The starting design is an antibody Fv modelled against the CBM39 domain of the beta-1,3-glucan-binding protein of Plodia interpunctella.

Target sequence: YVVPSAKLEAIYPKGLRVSIPDDGFSLFAFHGKLNEEMDGLEAGHWARDITKPKEGRWTFRDRNVKLKLGDKIYFWTYVIKDGLGYRQDNGEWTVTEFVN

Starting design: VH: EVQLLESGGGLVQPGGSLRLSCAASGFTIDDYNMSWVRQAPGKGLEWVSSIQLNGVFIYYADSVKGRFTISRDNSKNTLYLQMNSLRAEDTAVYYCARGLGGRYDLSGGMGVWGQGTTVTVSS VL: QAVLTQPASLSASPGASASLTCTLRSGIRVRKYSIYWYQQKPGSPPQYLLRYRSDSRKQQGSGVPSRFSGSKDASANAGILLISGLQSEDEADYYCMIYLDDADVFGGGTKLTVL

Here is the predicted structure of the unmutated complex.
């Protein structure tokens, strides 16, 4: 099983939103750092388990972080599907635009 | 106080089976990554297996894949290693170890070690 | 080629310093990994000493004296355990370890003798 790629969005004037489409998961976890590479599977500055989807998506939000163009998010994620864990490692994402 | 106590070692013939136990006290094993590490007589440390997120992720060294099974019983706060198709090269002291980080940190490393239990595989 | 290479033995005098090296295989860059260090005395299980990724990303094990410290030599592609003010009780085997591809990979260990 291949974990759906995370969609990352920088929110204007502040915020980070990270989501994946639902595919029968019981949990979505996001682990990330701003402008600093992850040390293996460390927890990161963001370490959150999402236990319920909303409108077909599993979404993590940080409403307080101010992002700027060129900021880079380093991350890894996992889901639980049918009692088994599936991980997507070495995530990198660069802020190139903002959404409302 | 945090303690790990291994048991179940012994003498076994090649091809035999053995189940090791690691009783944990002072913490709840489902909150930590748990590992088995072995040391053959006069040799260095060799990682054997780890169990993370209460069994969501399980990993094995290539040398034991398909023969060994790591598991846990949270009601007994106990970690297990089922060893099948044992070989002479499996002869070692087997240590149980608790990870350094909590449930959000899946990085490696061992912070707390048990005293070990000895497995001897010999005709 | 071994993933981690440690010298088999090292000797140093009481009160001196010992510098124990842990060299990573070519193609595995020391900059990208935390180096974990363990001490094992004869007849005893290993004990966690410390981990070191950088001066800002390091952790000392509980109760481990500050005379034990970690560093890296990037030009040698190596992690380093420095033990200053050597004491007789520091005579032990020392193992380095990295987390690589879902495995805890140990070096072969260095036997430190304090003479």
């Amino acid at each position: 099983y291949v974990v759906p790629s995370a969609k990352l969005e920088a929110i204007y004037p502040k915020g980070l939103r990270v989501s994946i489409p639902d595919d029968g998961f019981s949990l979505f976890a996001f682990h990330g750092k701003l402008n600093e590479e992850m040390d293996g599977l460390e927890a990161g500055h963001w370490a959150r388990d999402i236990t319920k989807p909303k409108e077909g998506r599993w979404t993590f939000r940080d409403r307080n972080v101010k992002l700027k163009l060129g900021d880079k998010i380093y991350f890894w994620t996992y889901v639980i599907k049918d009692g088994l864990g599936y991980r997507q490692d070495n995530g990198e994402w660069t802020v190139t635009e903002f959404v409302n | 106080e945090v303690q790990l106590l291994e048991s179940g070692g012994g003498l076994v013939q090649p091809g035999g089976s053995l189940r090791l136990s690691c009783a944990a006290s002072g913490f709840t094993i489902d909150d930590y990554n748990m590992s088995w590490v072995r040391q053959a007589p006069g040799k260095g440390l060799e990682w054997v297996s780890s169990i993370q997120l209460n069994g969501v992720f399980i990993y094995y060294a290539d040398s034991v894949k398909g023969r060994f099974t790591i598991s846990r019983d949270n009601s007994k706060n106990t970690l297990y290693l089922q060893m099948n198709s044992l070989r002479a090269e499996d002869t070692a002291v087997y240590y149980c170890a608790r990870g350094l980080g909590g449930r959000y940190d899946l990085s490696g490393g061992m912070g707390v070690w048990g005293q070990g239990t000895t497995v001897t595989v010999s005709s | 080629q071994a993933v981690l290479t440690q010298p088999a033995s090292l000797s140093a005098s009481p009160g001196a310093s010992a510098s124990l090296t842990c060299t990573l295989r070519s193609g595995i860059r020391v900059r990208k990994y935390s180096i974990y260090w363990y001490q094992q005395k004869p007849g005893s299980p290993p004990q966690y000493l410390l981990r070191y990724r950088s001066d800002s990303r390091k952790q000392q094990g509980s109760g481990v004296p500050s005379r034990f410290s970690g560093s890296k030599d990037a030009s040698a592609n190596a992690g380093i355990l420095l033990i200053s003010g050597l004491q007789s009780e520091d005579e032990a085997d020392y193992y380095c370890m990295i987390y690589l591809d879902d495995a805890d990979v140990f070096g072969g260990g260095t036997k430190l003798t304090v003479l």

Binder residues are labelled HC (heavy chain) or LC (light chain) and numbered sequentially along each chain. In CDR-H2, HC Val56 and Phe57 lie against the target strands bearing Tyr78, Ile80 and Arg87. CDR-H3 pairs its backbone with target Leu41, while LC arginines face the acidic loop around target Asp39. All structures and binding effects described here come from computation, not measurement.

## Step 1: HC Q52N

HC Q52N shortens a CDR-H2 glutamine that has no stable target contact. Predicted binding is slightly stronger, and the variant becomes the incumbent, the best design so far. HC Asn52 makes no stable contact either, and nearby contacts are both gained and lost, so the effect is probably indirect.

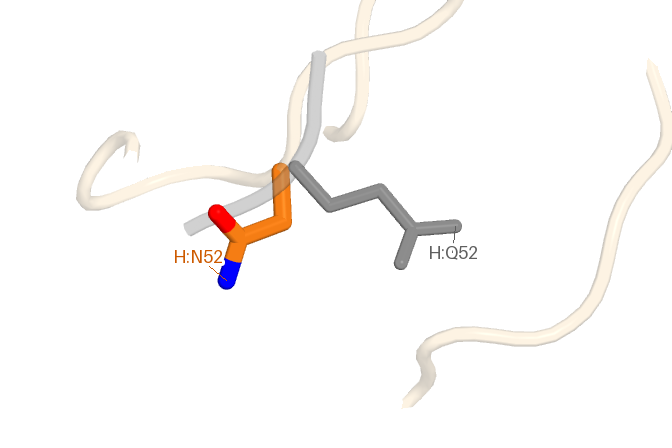
HC Q52N, with the old side chain gray and the new one orange; target residues, blue in close-ups, are too distant to appear. Each close-up shows one of several predicted models, with close polar atoms joined by dashes; the discussion ignores those that don't recur across predictions.

## Step 2: HC Y104R+L106F

Both mutations fall in CDR-H3, where HC Tyr104 rests on target Ala43, Ala47, Arg48 and Asp49, and HC Leu106 on target Leu41 and Trp76. The pair is predicted to be tolerated, without gain, and the incumbent stays. HC Arg104 hydrogen-bonds to the target Ala47 backbone and HC Phe106 additionally reaches target Tyr78, but HC Val56 loses its backbone bond to target Gly85. These changes may offset one another.

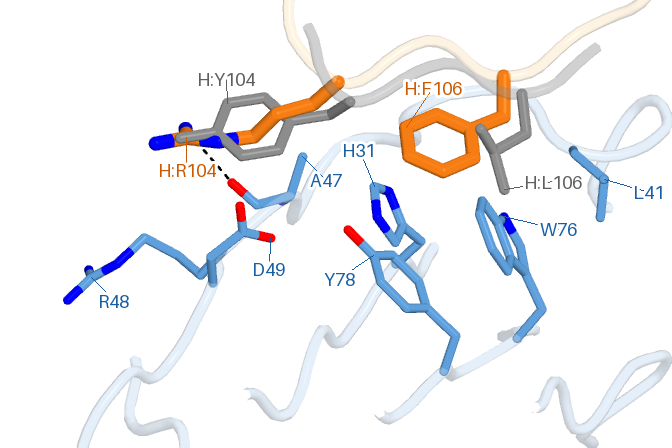
HC Y104R+L106F with target residues including Leu41, Ala47, Trp76 and Tyr78.

## Step 3: LC R53Y

LC Arg53, in CDR-L2, forms a salt bridge with target Asp39. With tyrosine in its place, predicted binding is probably weaker, and the mutation is dropped. The ring still touches target Asp39 but cannot pair with its charge, a loss that a new bridge from LC Arg51 may not fully repay.

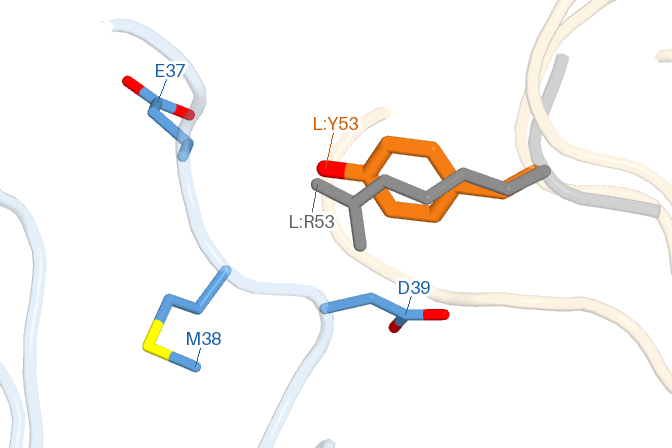
LC R53Y beside target Glu37, Met38 and Asp39.

## Step 4: HC Y104G + LC D104N

HC Y104G removes the ring lying on target Ala43 and Ala47 through Asp49, while LC D104N neutralizes a CDR-L3 residue with no stable contact. The combination is computed to be favorable and becomes the incumbent. HC Gly104 only grazes target His31 and Trp76, but HC Arg103 regains a salt bridge with target Asp49. Hydrogen bonds also form from HC Asn54 to target Tyr78 and from HC Asp105 to the target Ala43 backbone. Glycine may let the loop settle better, although neither mutation can be credited alone.

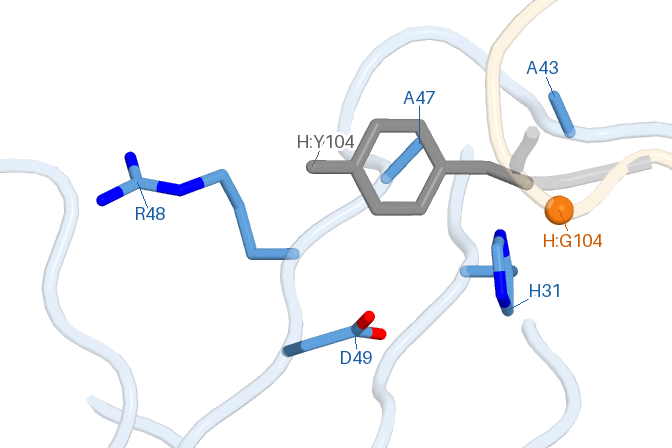
HC Y104G with target His31, Ala43, Ala47, Arg48 and Asp49.

## Step 5: LC S34Y

Tyrosine replaces LC Ser34, a CDR-L1 residue hydrogen-bonded to target Asp39. Predicted binding is essentially unchanged, so serine remains. The tyrosine keeps a hydrogen bond and adds packing against the same aspartate, suggesting that a small hydroxyl-bearing side chain already suffices.

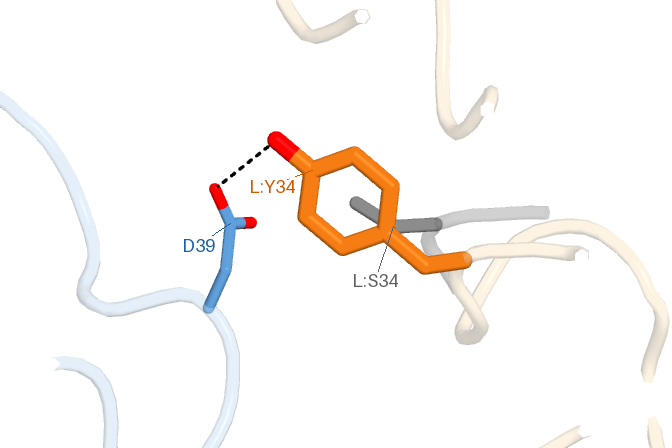
LC S34Y next to target Asp39.

## Step 6: LC R57H

LC Arg57, in CDR-L2, pairs with target Glu36 and Glu42 and bonds to the Glu37 backbone, but also sits near the like charge of target Lys33. Histidine is predicted to be tolerated, with no advantage, and is not retained. It keeps only the backbone bond. New salt bridges from LC Arg51 to target Asp39 and from LC Arg53 to target Glu37 may compensate.

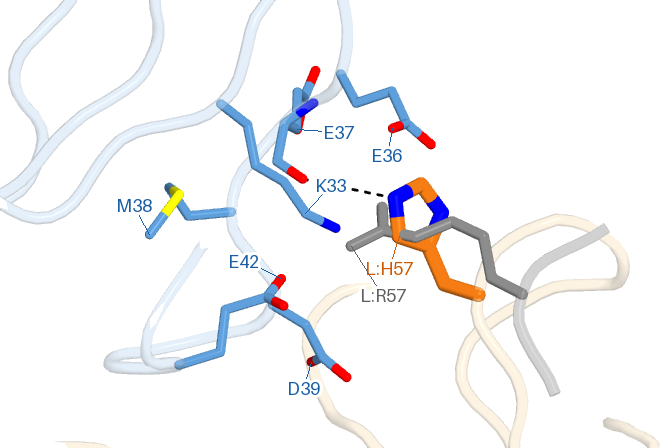
LC R57H among target residues including Lys33, Glu36, Glu37 and Glu42.

## Step 7: HC D105S+S107G

Two CDR-H3 residues shrink: HC Asp105, which touches target Glu42 and bonds to the Ala43 backbone, and HC Ser107, whose backbone pairs with target Leu41. The computed effect is neutral, leaving the incumbent in place. Both hydrogen bonds disappear, perhaps balanced by new packing of HC Leu106 on target Arg87 and LC Tyr99 on target Leu41.

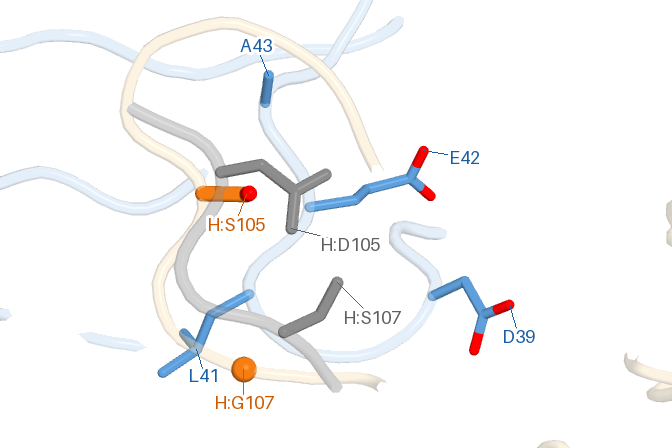
HC D105S+S107G with target Asp39, Leu41, Glu42 and Ala43.

## Step 8: HC G104R

HC G104R puts a long, positive side chain where glycine just brushes target His31 and Trp76. Predicted binding is far weaker, and glycine is kept. The arginine contacts target His31 and Ala47 and pairs with Asp49, but the salt bridge and both hydrogen bonds gained in step 4 are lost. It probably crowds the loop and competes with HC Arg103 for the same carboxylate.

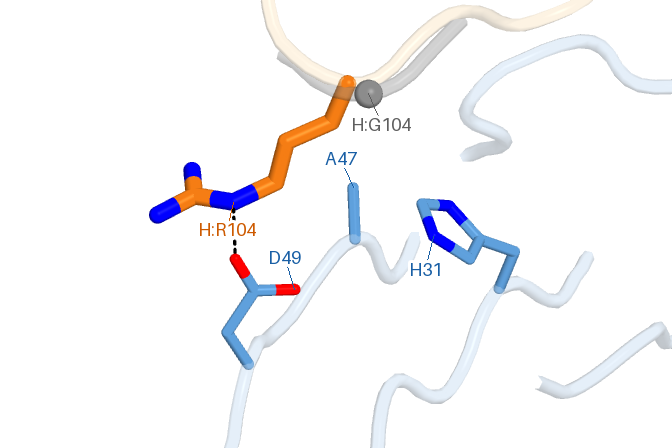
HC G104R with target His31, Ala47 and Asp49.

## Step 9: HC S107Q

Glutamine replaces HC Ser107, which lies against target Leu41 and shares a backbone hydrogen bond with it. The mutation is predicted to be slightly advantageous and joins the incumbent. HC Gln107 preserves that pairing and adds a side-chain bond to the target Leu41 backbone, plausibly because its amide has the necessary reach.

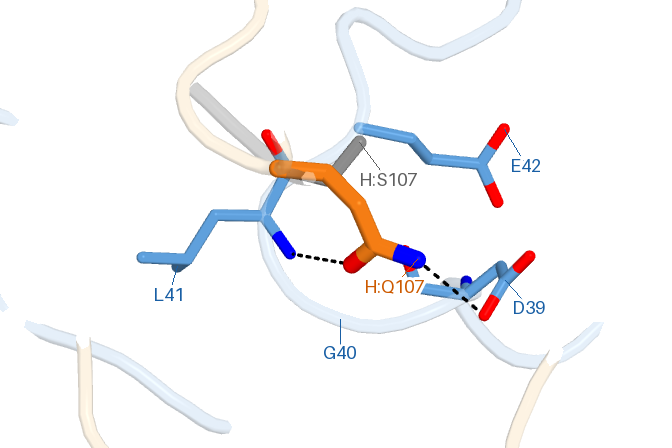
HC S107Q beside target Asp39, Gly40, Leu41 and Glu42.

## Step 10: HC V56W+G102W

Tryptophans replace HC Val56, which sits on target Ile80 and Gly85, and HC Gly102, a CDR-H3 residue that skims target Ala43. The pair is computed to be strongly unfavorable and is discarded. HC Trp56 touches target Leu27 and Ile80 and bonds to the Gly85 backbone, while HC Trp102 finds no lasting partner. HC Asn54, Phe57 and Arg103 lose their respective contacts with target Tyr78, Arg87 and Asp49, suggesting that bulk at either or both sites displaces the loops.

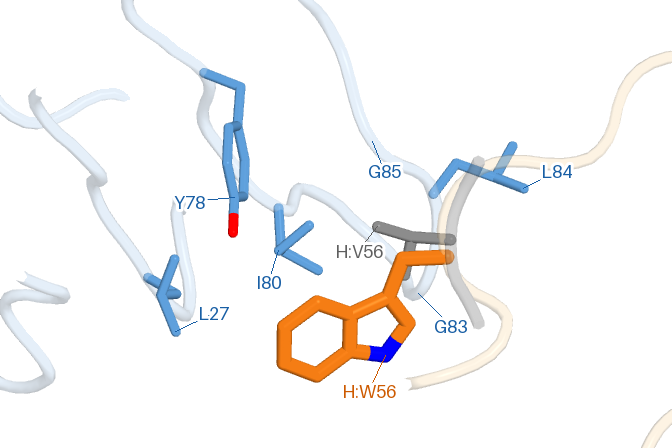
HC V56W with target residues including Leu27, Tyr78, Ile80 and Gly85.

## Step 11: HC D105S

HC D105S, now made alone, removes the aspartate that touches target Glu42 and bonds to the Ala43 backbone. Predicted binding is weaker, so the aspartate stays. Serine bonds to the target Leu41 backbone instead, and the HC Gln107 side chain shifts to the target Glu42 backbone. Disturbing this glutamine, which was absent in step 7, could explain the different outcomes.

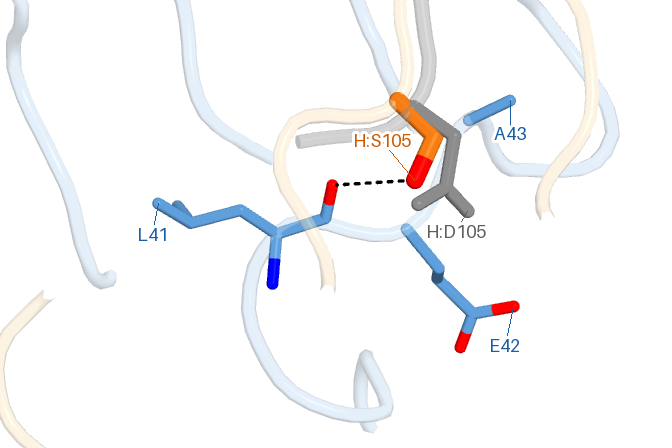
HC D105S with target Leu41, Glu42 and Ala43.

## Step 12: HC Q107T

HC Gln107 holds the target Leu41 backbone through both main chain and side chain. Exchanging it for threonine is predicted to be damaging, and the incumbent stands. Threonine rests against target Leu41 and Glu42 but makes neither bond. Glycine also lacked them in the neutral step 7, so threonine's branching close to the backbone may contribute.

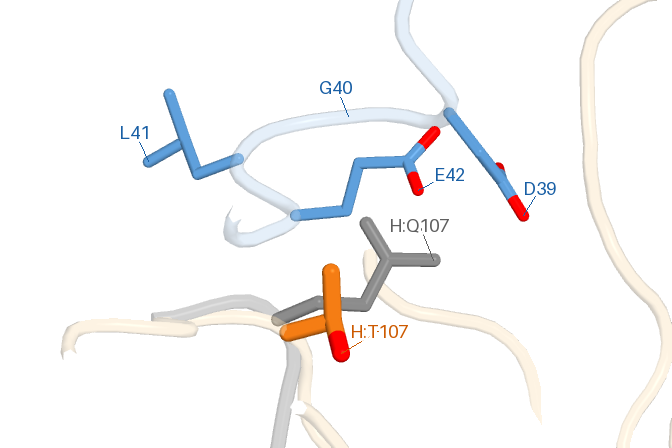
HC Q107T beside target Asp39, Gly40, Leu41 and Glu42.

## Step 13: HC V56H

HC V56H places a polar ring where valine meets target Ile80 and Gly85. Predicted binding is much weaker, and valine is retained. Histidine touches only target Ile80, HC Phe57 loses target Tyr86, and HC Arg103 and Asp105 lose their polar links. Tryptophan also gave up packing on target Gly85, so this spot seems to suit a compact, nonpolar side chain.

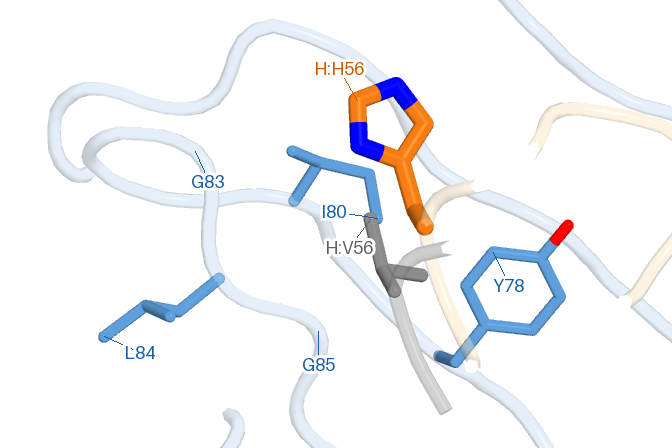
HC V56H with target residues including Tyr78, Ile80 and Gly85.

## Step 14: HC Q107K

Lysine replaces HC Gln107, whose amide bonds to the target Leu41 backbone. Predicted binding is about the same, and glutamine remains. Lysine keeps the backbone pairing and forms a salt bridge with target Asp39, apparently an even trade for the amide's bond.

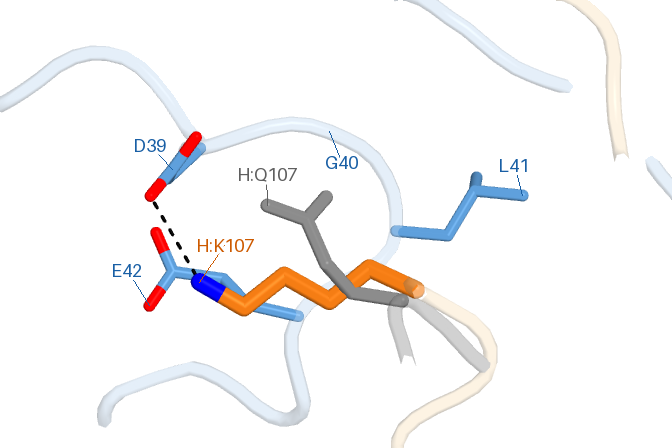
HC Q107K beside target Asp39, Gly40, Leu41 and Glu42.

## Final design and target preferences

The best design carries HC Q52N+Y104G+S107Q and LC D104N. Its predicted binding is far stronger than that of the starting design, and its interface is modelled with confidence.

Final design: VH: EVQLLESGGGLVQPGGSLRLSCAASGFTIDDYNMSWVRQAPGKGLEWVSSINLNGVFIYYADSVKGRFTISRDNSKNTLYLQMNSLRAEDTAVYYCARGLGGRGDLQGGMGVWGQGTTVTVSS VL: QAVLTQPASLSASPGASASLTCTLRSGIRVRKYSIYWYQQKPGSPPQYLLRYRSDSRKQQGSGVPSRFSGSKDASANAGILLISGLQSEDEADYYCMIYLDDANVFGGGTKLTVL

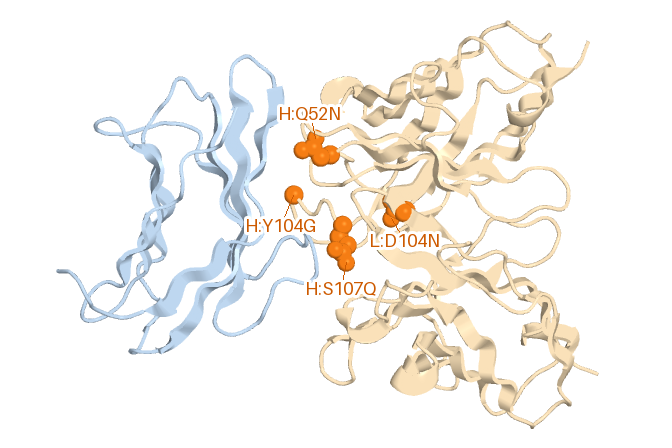
The final complex, with the target pale blue, the binder pale orange and side chains that differ from the start as orange spheres.

On the target strands, the predictions favor a compact, nonpolar residue at HC 56, against target Ile80 and Gly85. Beside it, the HC Phe57 ring covers target Tyr78 and Gly85 through Arg87, while HC Tyr59 and LC Asp102 make polar contacts with target Arg87; these three binder positions were not varied.

In CDR-H3, they favor glycine at HC 104, with HC Arg103 free to pair with target Asp49, followed by aspartate at HC 105 and a hydrophobic residue at HC 106 against target Leu41 and Trp76. At HC 107, glutamine or lysine offers a long polar side chain while preserving the backbone pairing with target Leu41.

Facing the acidic loop, arginine is probably preferred at LC 53, whereas LC 34 and LC 57 accept the alternatives tried. The predictions argue against bulky rings at HC 56, arginine in place of HC Gly104, serine at HC 105 alongside HC Gln107, and threonine at HC 107.